# Designing a minibinder for a DUF2853 family protein

The target is a DUF2853 family protein from Hyphomicrobiales.

Target sequence: MDHLADVKKYTSSVDEKAVQGLAKTYALVMSKADTRYVAASDPEEVTRVVENFCKKKLGRKESDADLANVVKAQCEKMKADRTKSRITVYYLIAEHFKALSMFHPK

Starting binder: SEFLEKFKEVIKTLYSEIVGKGKMPEKVFKKLAKLALKEIEKAAKEGKVNLEEITEDELYEFSQSYIIRNYLQ

Backbone model:
């Protein structure tokens, strides 16, 4: 899967190091179709993205409702895609919070 | 192995969060956890991941998503 090409559909000035770092960090979840896509219409999936990515990985302290709204807003940018890549969803969330540099390879 | 120790800790946590909270029968959870392990090992055999580098957080996110998705669908 060409993650860089997919991210470029939805945002400009793409941080290629962050795409690389996200792809490495989430290689396991991306290895299977069962786990590589975000089902944005499922409130429980949105909750898992809030808990696992926004709070646990990004360290965000905003309310659950605010974080869920950010997740939904990023997924809305991808509404033309029936299957939303987890890498692209996570990239857009990290971009929103200005946290892309957390994923730069060292 | 260090990988199996990490996986066992992840499964222990997920058991508490899923079975312990009544979201799934224990027998079904254990079956899906074994399948999740098989999928992780298959991904490593195919060169998609490195078991020595996989973090506990990666194992948690994969295993949670896999188990939940395969129970609900």
């Amino acid at each position: 899967m060409d993650h860089l090409a997919d991210v470029k559909k939805y945002t400009s000035s793409v941080d290629e190091k962050a795409v690389q770092g996200l792809a490495k960090t989430y290689a396991l979840v991306m290895s299977k179709a069962d786990t590589r896509y975000v089902a944005a219409s499922d409130p429980e999936e949105v909750t898992r993205v809030v808990e696992n990515f926004c709070k646990k990985k990004l360290g965000r302290k905003e309310s659950d409702a605010d974080l869920a709204n950010v997740v939904k807003a990023q997924c809305e940018k991808m509404k033309a895609d029936r299957t939303k890549s987890r890498i692209t969803v996570y990239y857009l969330i990290a971009e929103h919070f200005k946290a892309l540099s957390m994923f730069h390879p060292k | 192995s260090e990988f199996l120790e990490k996986f066992k800790e992840v499964i222990k946590t997920l058991y508490s969060e899923i079975v312990g909270k009544g979201k799934m029968p224990e027998k079904v959870f254990k079956k899906l956890a074994k399948l999740a392990l098989k999928e992780i090992e298959k991904a490593a055999k195919e060169g998609k991941v490195n078991l020595e580098e996989i973090t506990e957080d990666e194992l948690y996110e994969f295993s949670q998503s896999y188990i939940i998705r395969n129970y609900l669908q």

All structures and binding outcomes here are computed predictions, not measurements.

## Binder helix 3 and the target's Asp34 loop

What happens when helix 3 takes the mutations F62S and R69Y?

Prediction: The variant ranks far worse than the parent sequence (the best design so far) and cannot be placed reliably. Binder Phe62 normally covers target Leu28, Val29, Lys32 and Thr35, while Arg69 forms a salt bridge with target Glu45 and hydrogen bonds to the backbone of Asp34 and Tyr37. Losing either the ring or the charge could matter.

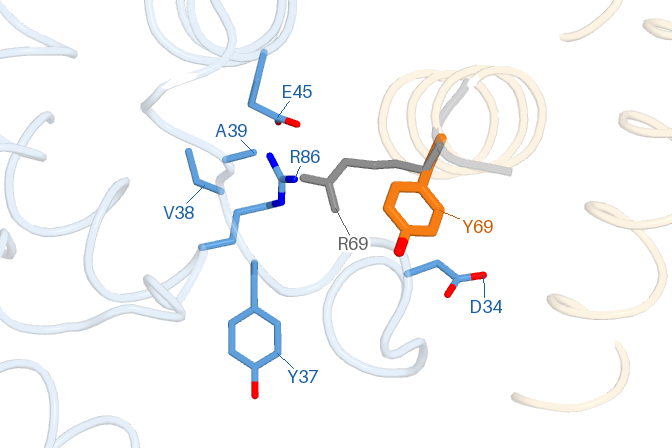
R69Y near target Asp34, Tyr37 and Glu45, with the old side chain gray, the new one orange and target residues blue. Only one of the repeated predictions is pictured each time, with dashes for its possible hydrogen bonds; the text goes by what most predictions agree on, which may be fewer bonds.

How does a variant with V10I, Y60H, F62Y and R69K compare?

Prediction: It ranks worse. Binder Tyr62 and Lys69 keep their predecessors' main partners, residue 60 still only brushes the target, and residue 10 has no lasting contact. Binder Tyr66 leaves target Asp34, but the contacts offer no clear explanation.

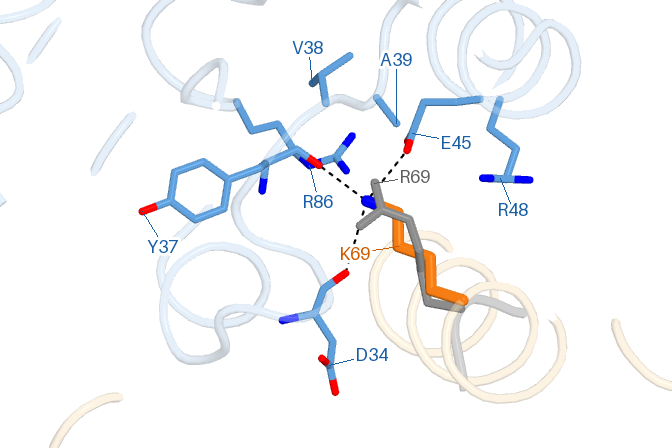
R69K near target Asp34, Glu45 and Arg48.

What about I40M in helix 2 with E58G in helix 3?

Prediction: The pair is expected to hurt. Binder Met40 meets target Leu28 as isoleucine does, but Gly58 gives up the glutamate's close fit against target Thr25. Lost packing, or glycine's tendency to loosen a helix, may contribute.

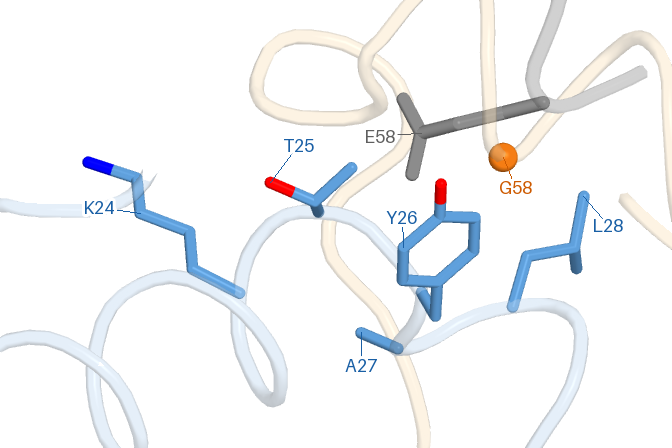
E58G beside target Thr25, Tyr26 and Leu28.

What follows from D57G and R69A, at opposite ends of helix 3?

Prediction: This variant ranks better and becomes the parent sequence. Binder Asp57 only grazes target Lys56, so glycine sacrifices little contact. Ala69 gives up the arginine's hydrogen bonds and salt bridge, but also removes a positive charge near target Arg48 and Arg86. Relief of that repulsion is plausible, though neither mutation is tested alone.

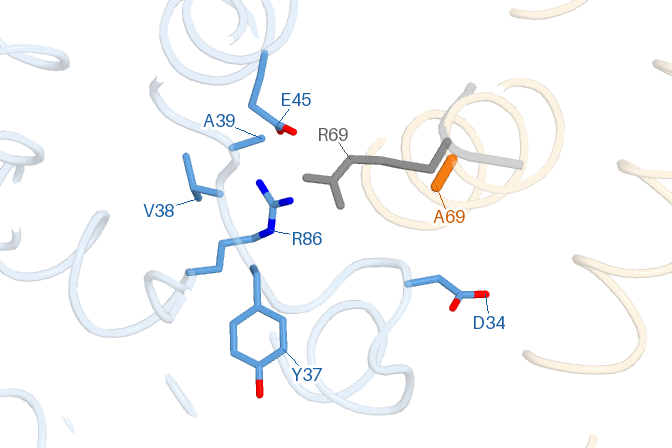
R69A near target Asp34, Glu45 and Arg86.

## Binder helix 2 and the target's Ser31 and Lys32

What is the effect of A43Y with E58A?

Prediction: The result ranks far worse. Binder Tyr43 rests against target Ser31 and Lys32, where alanine makes little contact. However, Ala58 loses its hold on target Thr25, and binder Glu61 loses its salt bridge to target Arg86. These changes alone may not explain the drop.

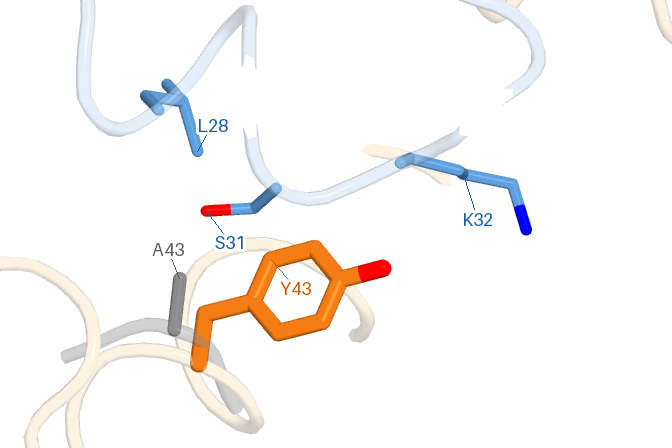
A43Y beside target Leu28, Ser31 and Lys32.

How does A43Y fare alongside L59Q, Q64Y and Q73K?

Prediction: The combination is expected to hurt greatly, and its binding position is uncertain. Q64Y replaces a binder glutamine that hydrogen bonds to target Asn52, while L59Q puts a polar group near the hydrophobic target Leu28. Residue 73 has no regular partner in the parent sequence. No single cause can be assigned.

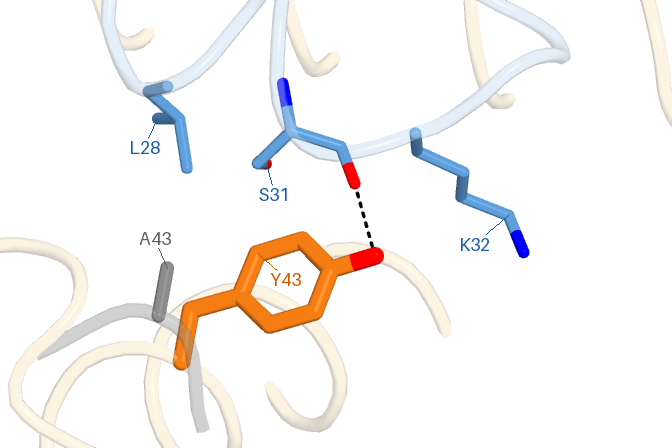
A43Y near target Ser31 and Lys32.

What do E39K, A43I, V49I and S65D do together?

Prediction: They rank far worse, with no dependable model of the complex. Binder Glu39 pairs with target Lys32, so lysine could turn attraction into repulsion. S65D adds negative charge near target Asp34, and both isoleucines add bulk around target Leu28.

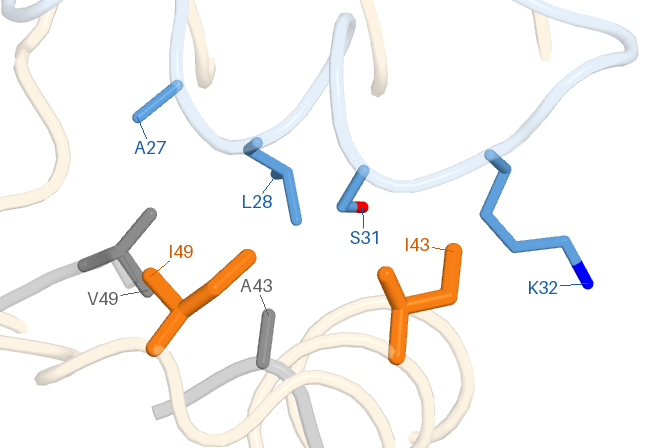
V49I and A43I near target Ala27, Leu28, Ser31 and Lys32.

What if A43Y and E58A come with A36V and G57D?

Prediction: The variant ranks better, and all four mutations enter the parent sequence. Binder Tyr43 again meets target Ser31 and Lys32, and Ala58 now sits against target Tyr26. The restored binder Asp57 also touches Tyr26 and forms a salt bridge with target Lys57, while binder Thr55 hydrogen bonds to the target's Thr25 backbone.

Since A43Y and E58A rank far worse by themselves, the difference lies with A36V, G57D or both. The salt bridge is an appealing explanation, but Val36, which makes no persistent target contact, could act through the binder's fold.

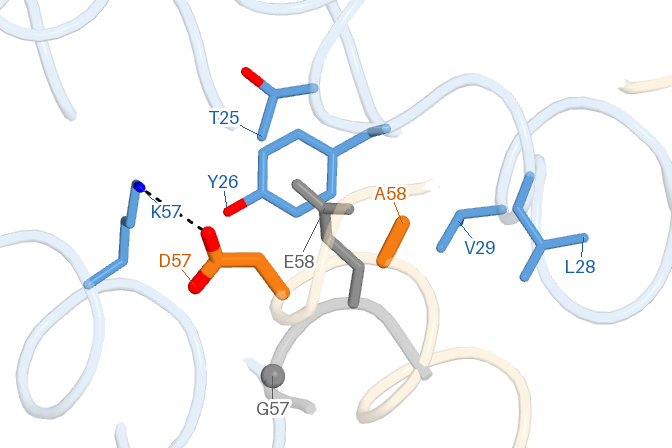
E58A and G57D beside target Thr25, Tyr26 and Lys57.

## The target surface around Tyr26 and Leu28

How does the middle of helix 3 respond to E61D and F62Y?

Prediction: These mutations are expected to hurt substantially. Binder Glu61 hydrogen bonds to target Tyr90, whereas Asp61, one carbon shorter, bonds to target Asn52 instead. Tyr62 keeps the ring's contacts but brings a hydroxyl to a partly hydrophobic patch. Reach may matter here as well as charge.

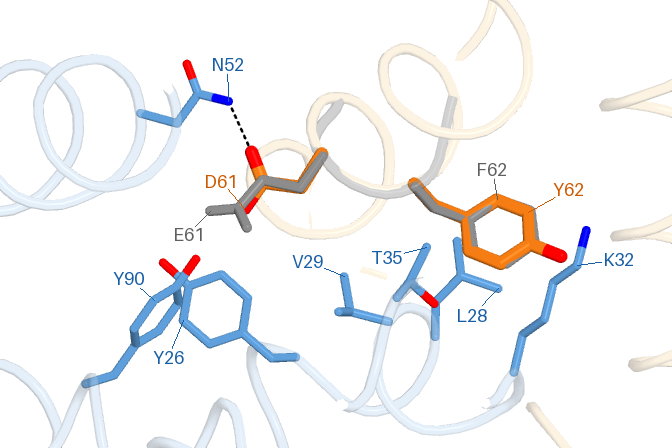
F62Y and E61D among target Leu28, Val29, Asn52 and Tyr90.

Where do V10M, Y43L, V49I and S63V leave the design?

Prediction: It ranks far worse. Binder Leu43 still meets target Ser31 and Lys32, and Ile49 still meets target Leu28. Residues 10 and 63 have no lasting target partners before or after, so the contacts leave this result unexplained.

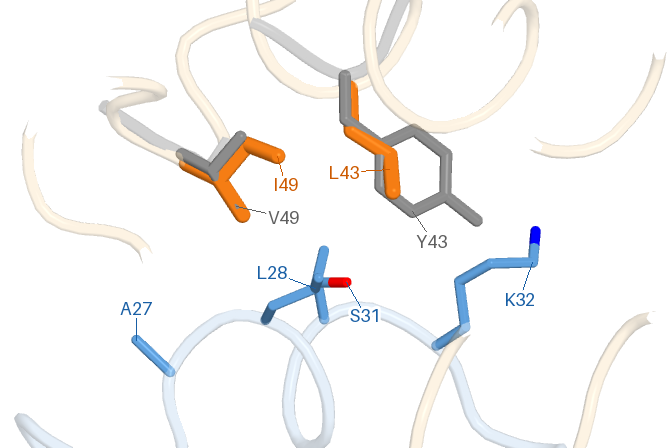
Y43L and V49I near target Leu28, Ser31 and Lys32.

What comes of pairing V49I with A58G?

Prediction: The ranking is about unchanged, and the parent sequence stays. In the loop before helix 3, binder Ile49 preserves contact with target Leu28. Gly58 loosens contact with target Tyr26, while binder Glu17 and Tyr60 gain polar interactions with target Lys56, perhaps compensating. Glycine is therefore tolerable at 58 in this setting.

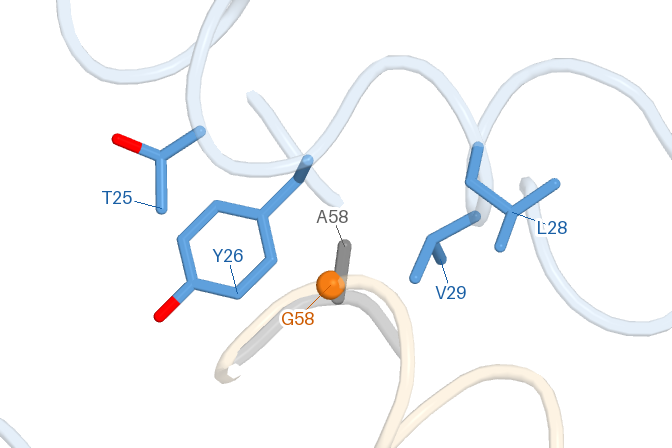
A58G beside target Thr25, Tyr26, Leu28 and Val29.

What about A58R with E61D?

Prediction: This variant ranks far worse and finds no convincing placement. A long, charged arginine may crowd the spot where binder Ala58 meets target Tyr26. E61D again shortens the side chain that reaches target Tyr90, so the effects cannot be separated.

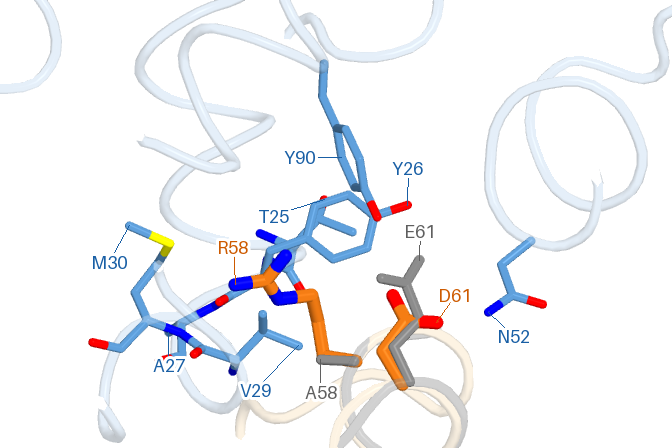
A58R and E61D laid onto the earlier design's pose, near target Tyr26, Asn52 and Tyr90.

How do I40R, A58D, L59Y and S65N compare with the parent sequence?

Prediction: A large loss in ranking follows, and the docking is uncertain. Binder Ile40 and Ala58 offer nonpolar surfaces to target Leu28 and Tyr26, and charges may be costly to bury there. Residues 59 and 65, lightly in contact before, also grow larger.

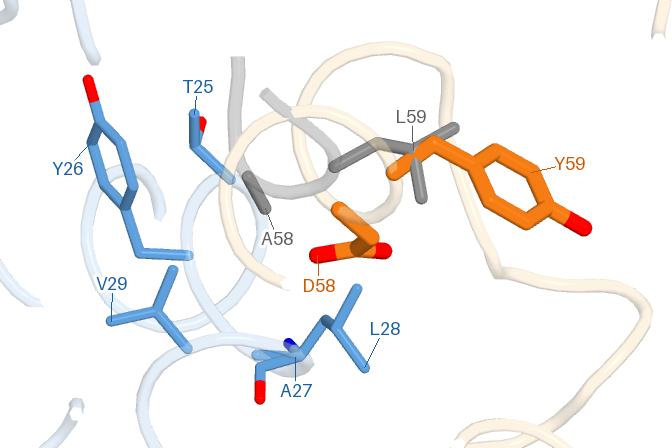
A58D and L59Y laid onto the earlier design's pose, near target Tyr26, Leu28 and Val29.

## Contacts from the target's Thr25 to Thr35

What happens with T55F in the loop and F62G in helix 3?

Prediction: The pair is expected to hurt badly, leaving no trustworthy binding arrangement. Phenylalanine lacks the hydroxyl that binder Thr55 can offer the target's Thr25 backbone. Gly62 removes the whole ring from target Leu28, Val29 and Lys32, probably leaving a gap.

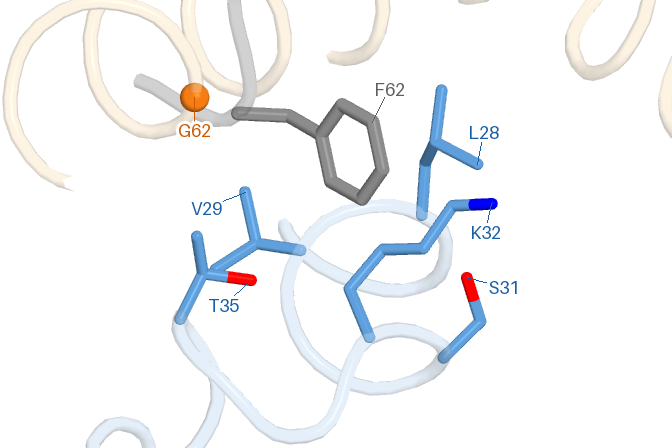
F62G beside target Leu28, Val29, Lys32 and Thr35.

How does the set Y43K, I54V, A58D and E61D fare?

Prediction: It ranks far worse. Binder Lys43 and Asp58 gain hydrogen bonds to the target backbone, but Lys43 puts a positive charge beside target Lys32, which loses its salt bridge with binder Glu39. Val54 pulls back from target Leu28, and Asp61 again misses target Tyr90. New hydrogen bonds apparently do not offset such costs.

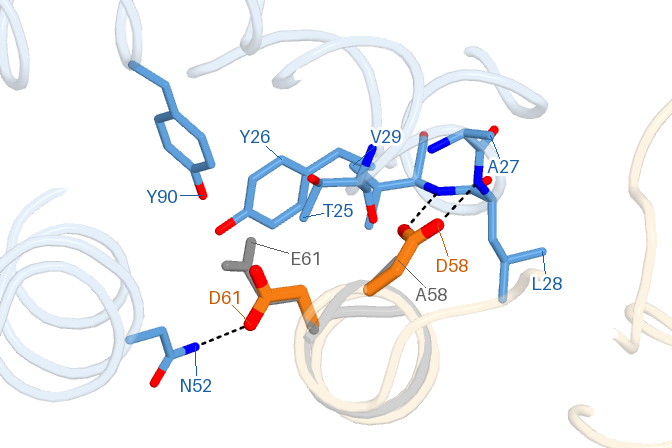
A58D and E61D near target Ala27, Leu28, Val29, Asn52 and Tyr90.

What results from Y43T with A69R?

Prediction: These mutations are expected to help, and both are kept. The smaller binder Thr43 stays against target Lys32 but releases Ser31, and binder Phe62 regains target Thr35. Arg69 now forms a salt bridge with target Asp34, without its earlier closeness to target Arg48 and Arg86. Its value may thus depend on where it points, although Thr43 could share the credit.

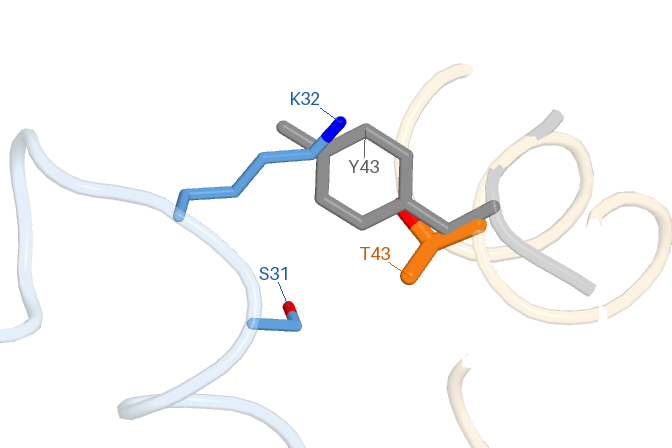
Y43T beside target Ser31 and Lys32.

## The whole interface

This last variant is the best overall. It ranks far better than the start and has a confidently predicted interface. Positions 57 and 69 are back to their original residues, so the net mutations are A36V, A43T and E58A.

Final binder: SEFLEKFKEVIKTLYSEIVGKGKMPEKVFKKLAKLVLKEIEKTAKEGKVNLEEITEDALYEFSQSYIIRNYLQ

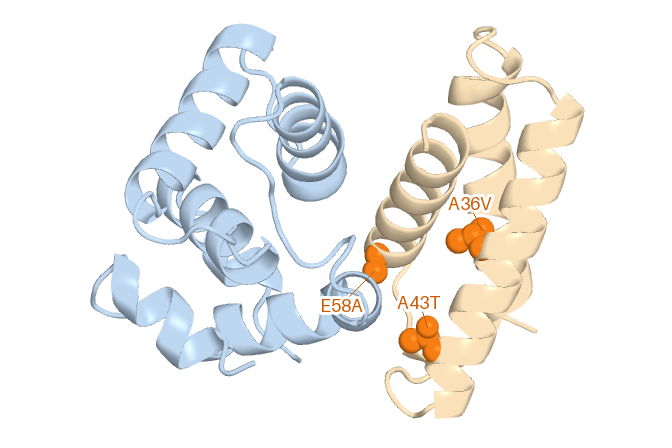
The final complex, with the target pale blue, the binder pale orange and side chains that differ from the start as orange spheres.

The predictions favor a hydrophobic center, with binder Phe62 over target Leu28 and Val29, and Ile40, Val49 and Ile54 around Leu28. Nearby, they favor a small, uncharged residue at 58 against target Tyr26 and a modest one, such as threonine, at 43 beside target Lys32.

Around this center, they favor polar side chains of the right reach. Binder Glu61 hydrogen bonds to target Tyr90, Gln64 to Asn52 and Thr55 to the Thr25 backbone. Binder Glu39, Asp57 and Arg69 form salt bridges with target Lys32, Lys57 and Asp34, respectively.

The predictions argue against replacing Phe62, shortening Glu61, putting charges at 40 or 58, or adding lysine at 39 or 43. Because every variant combines mutations, these preferences remain inferences about individual positions.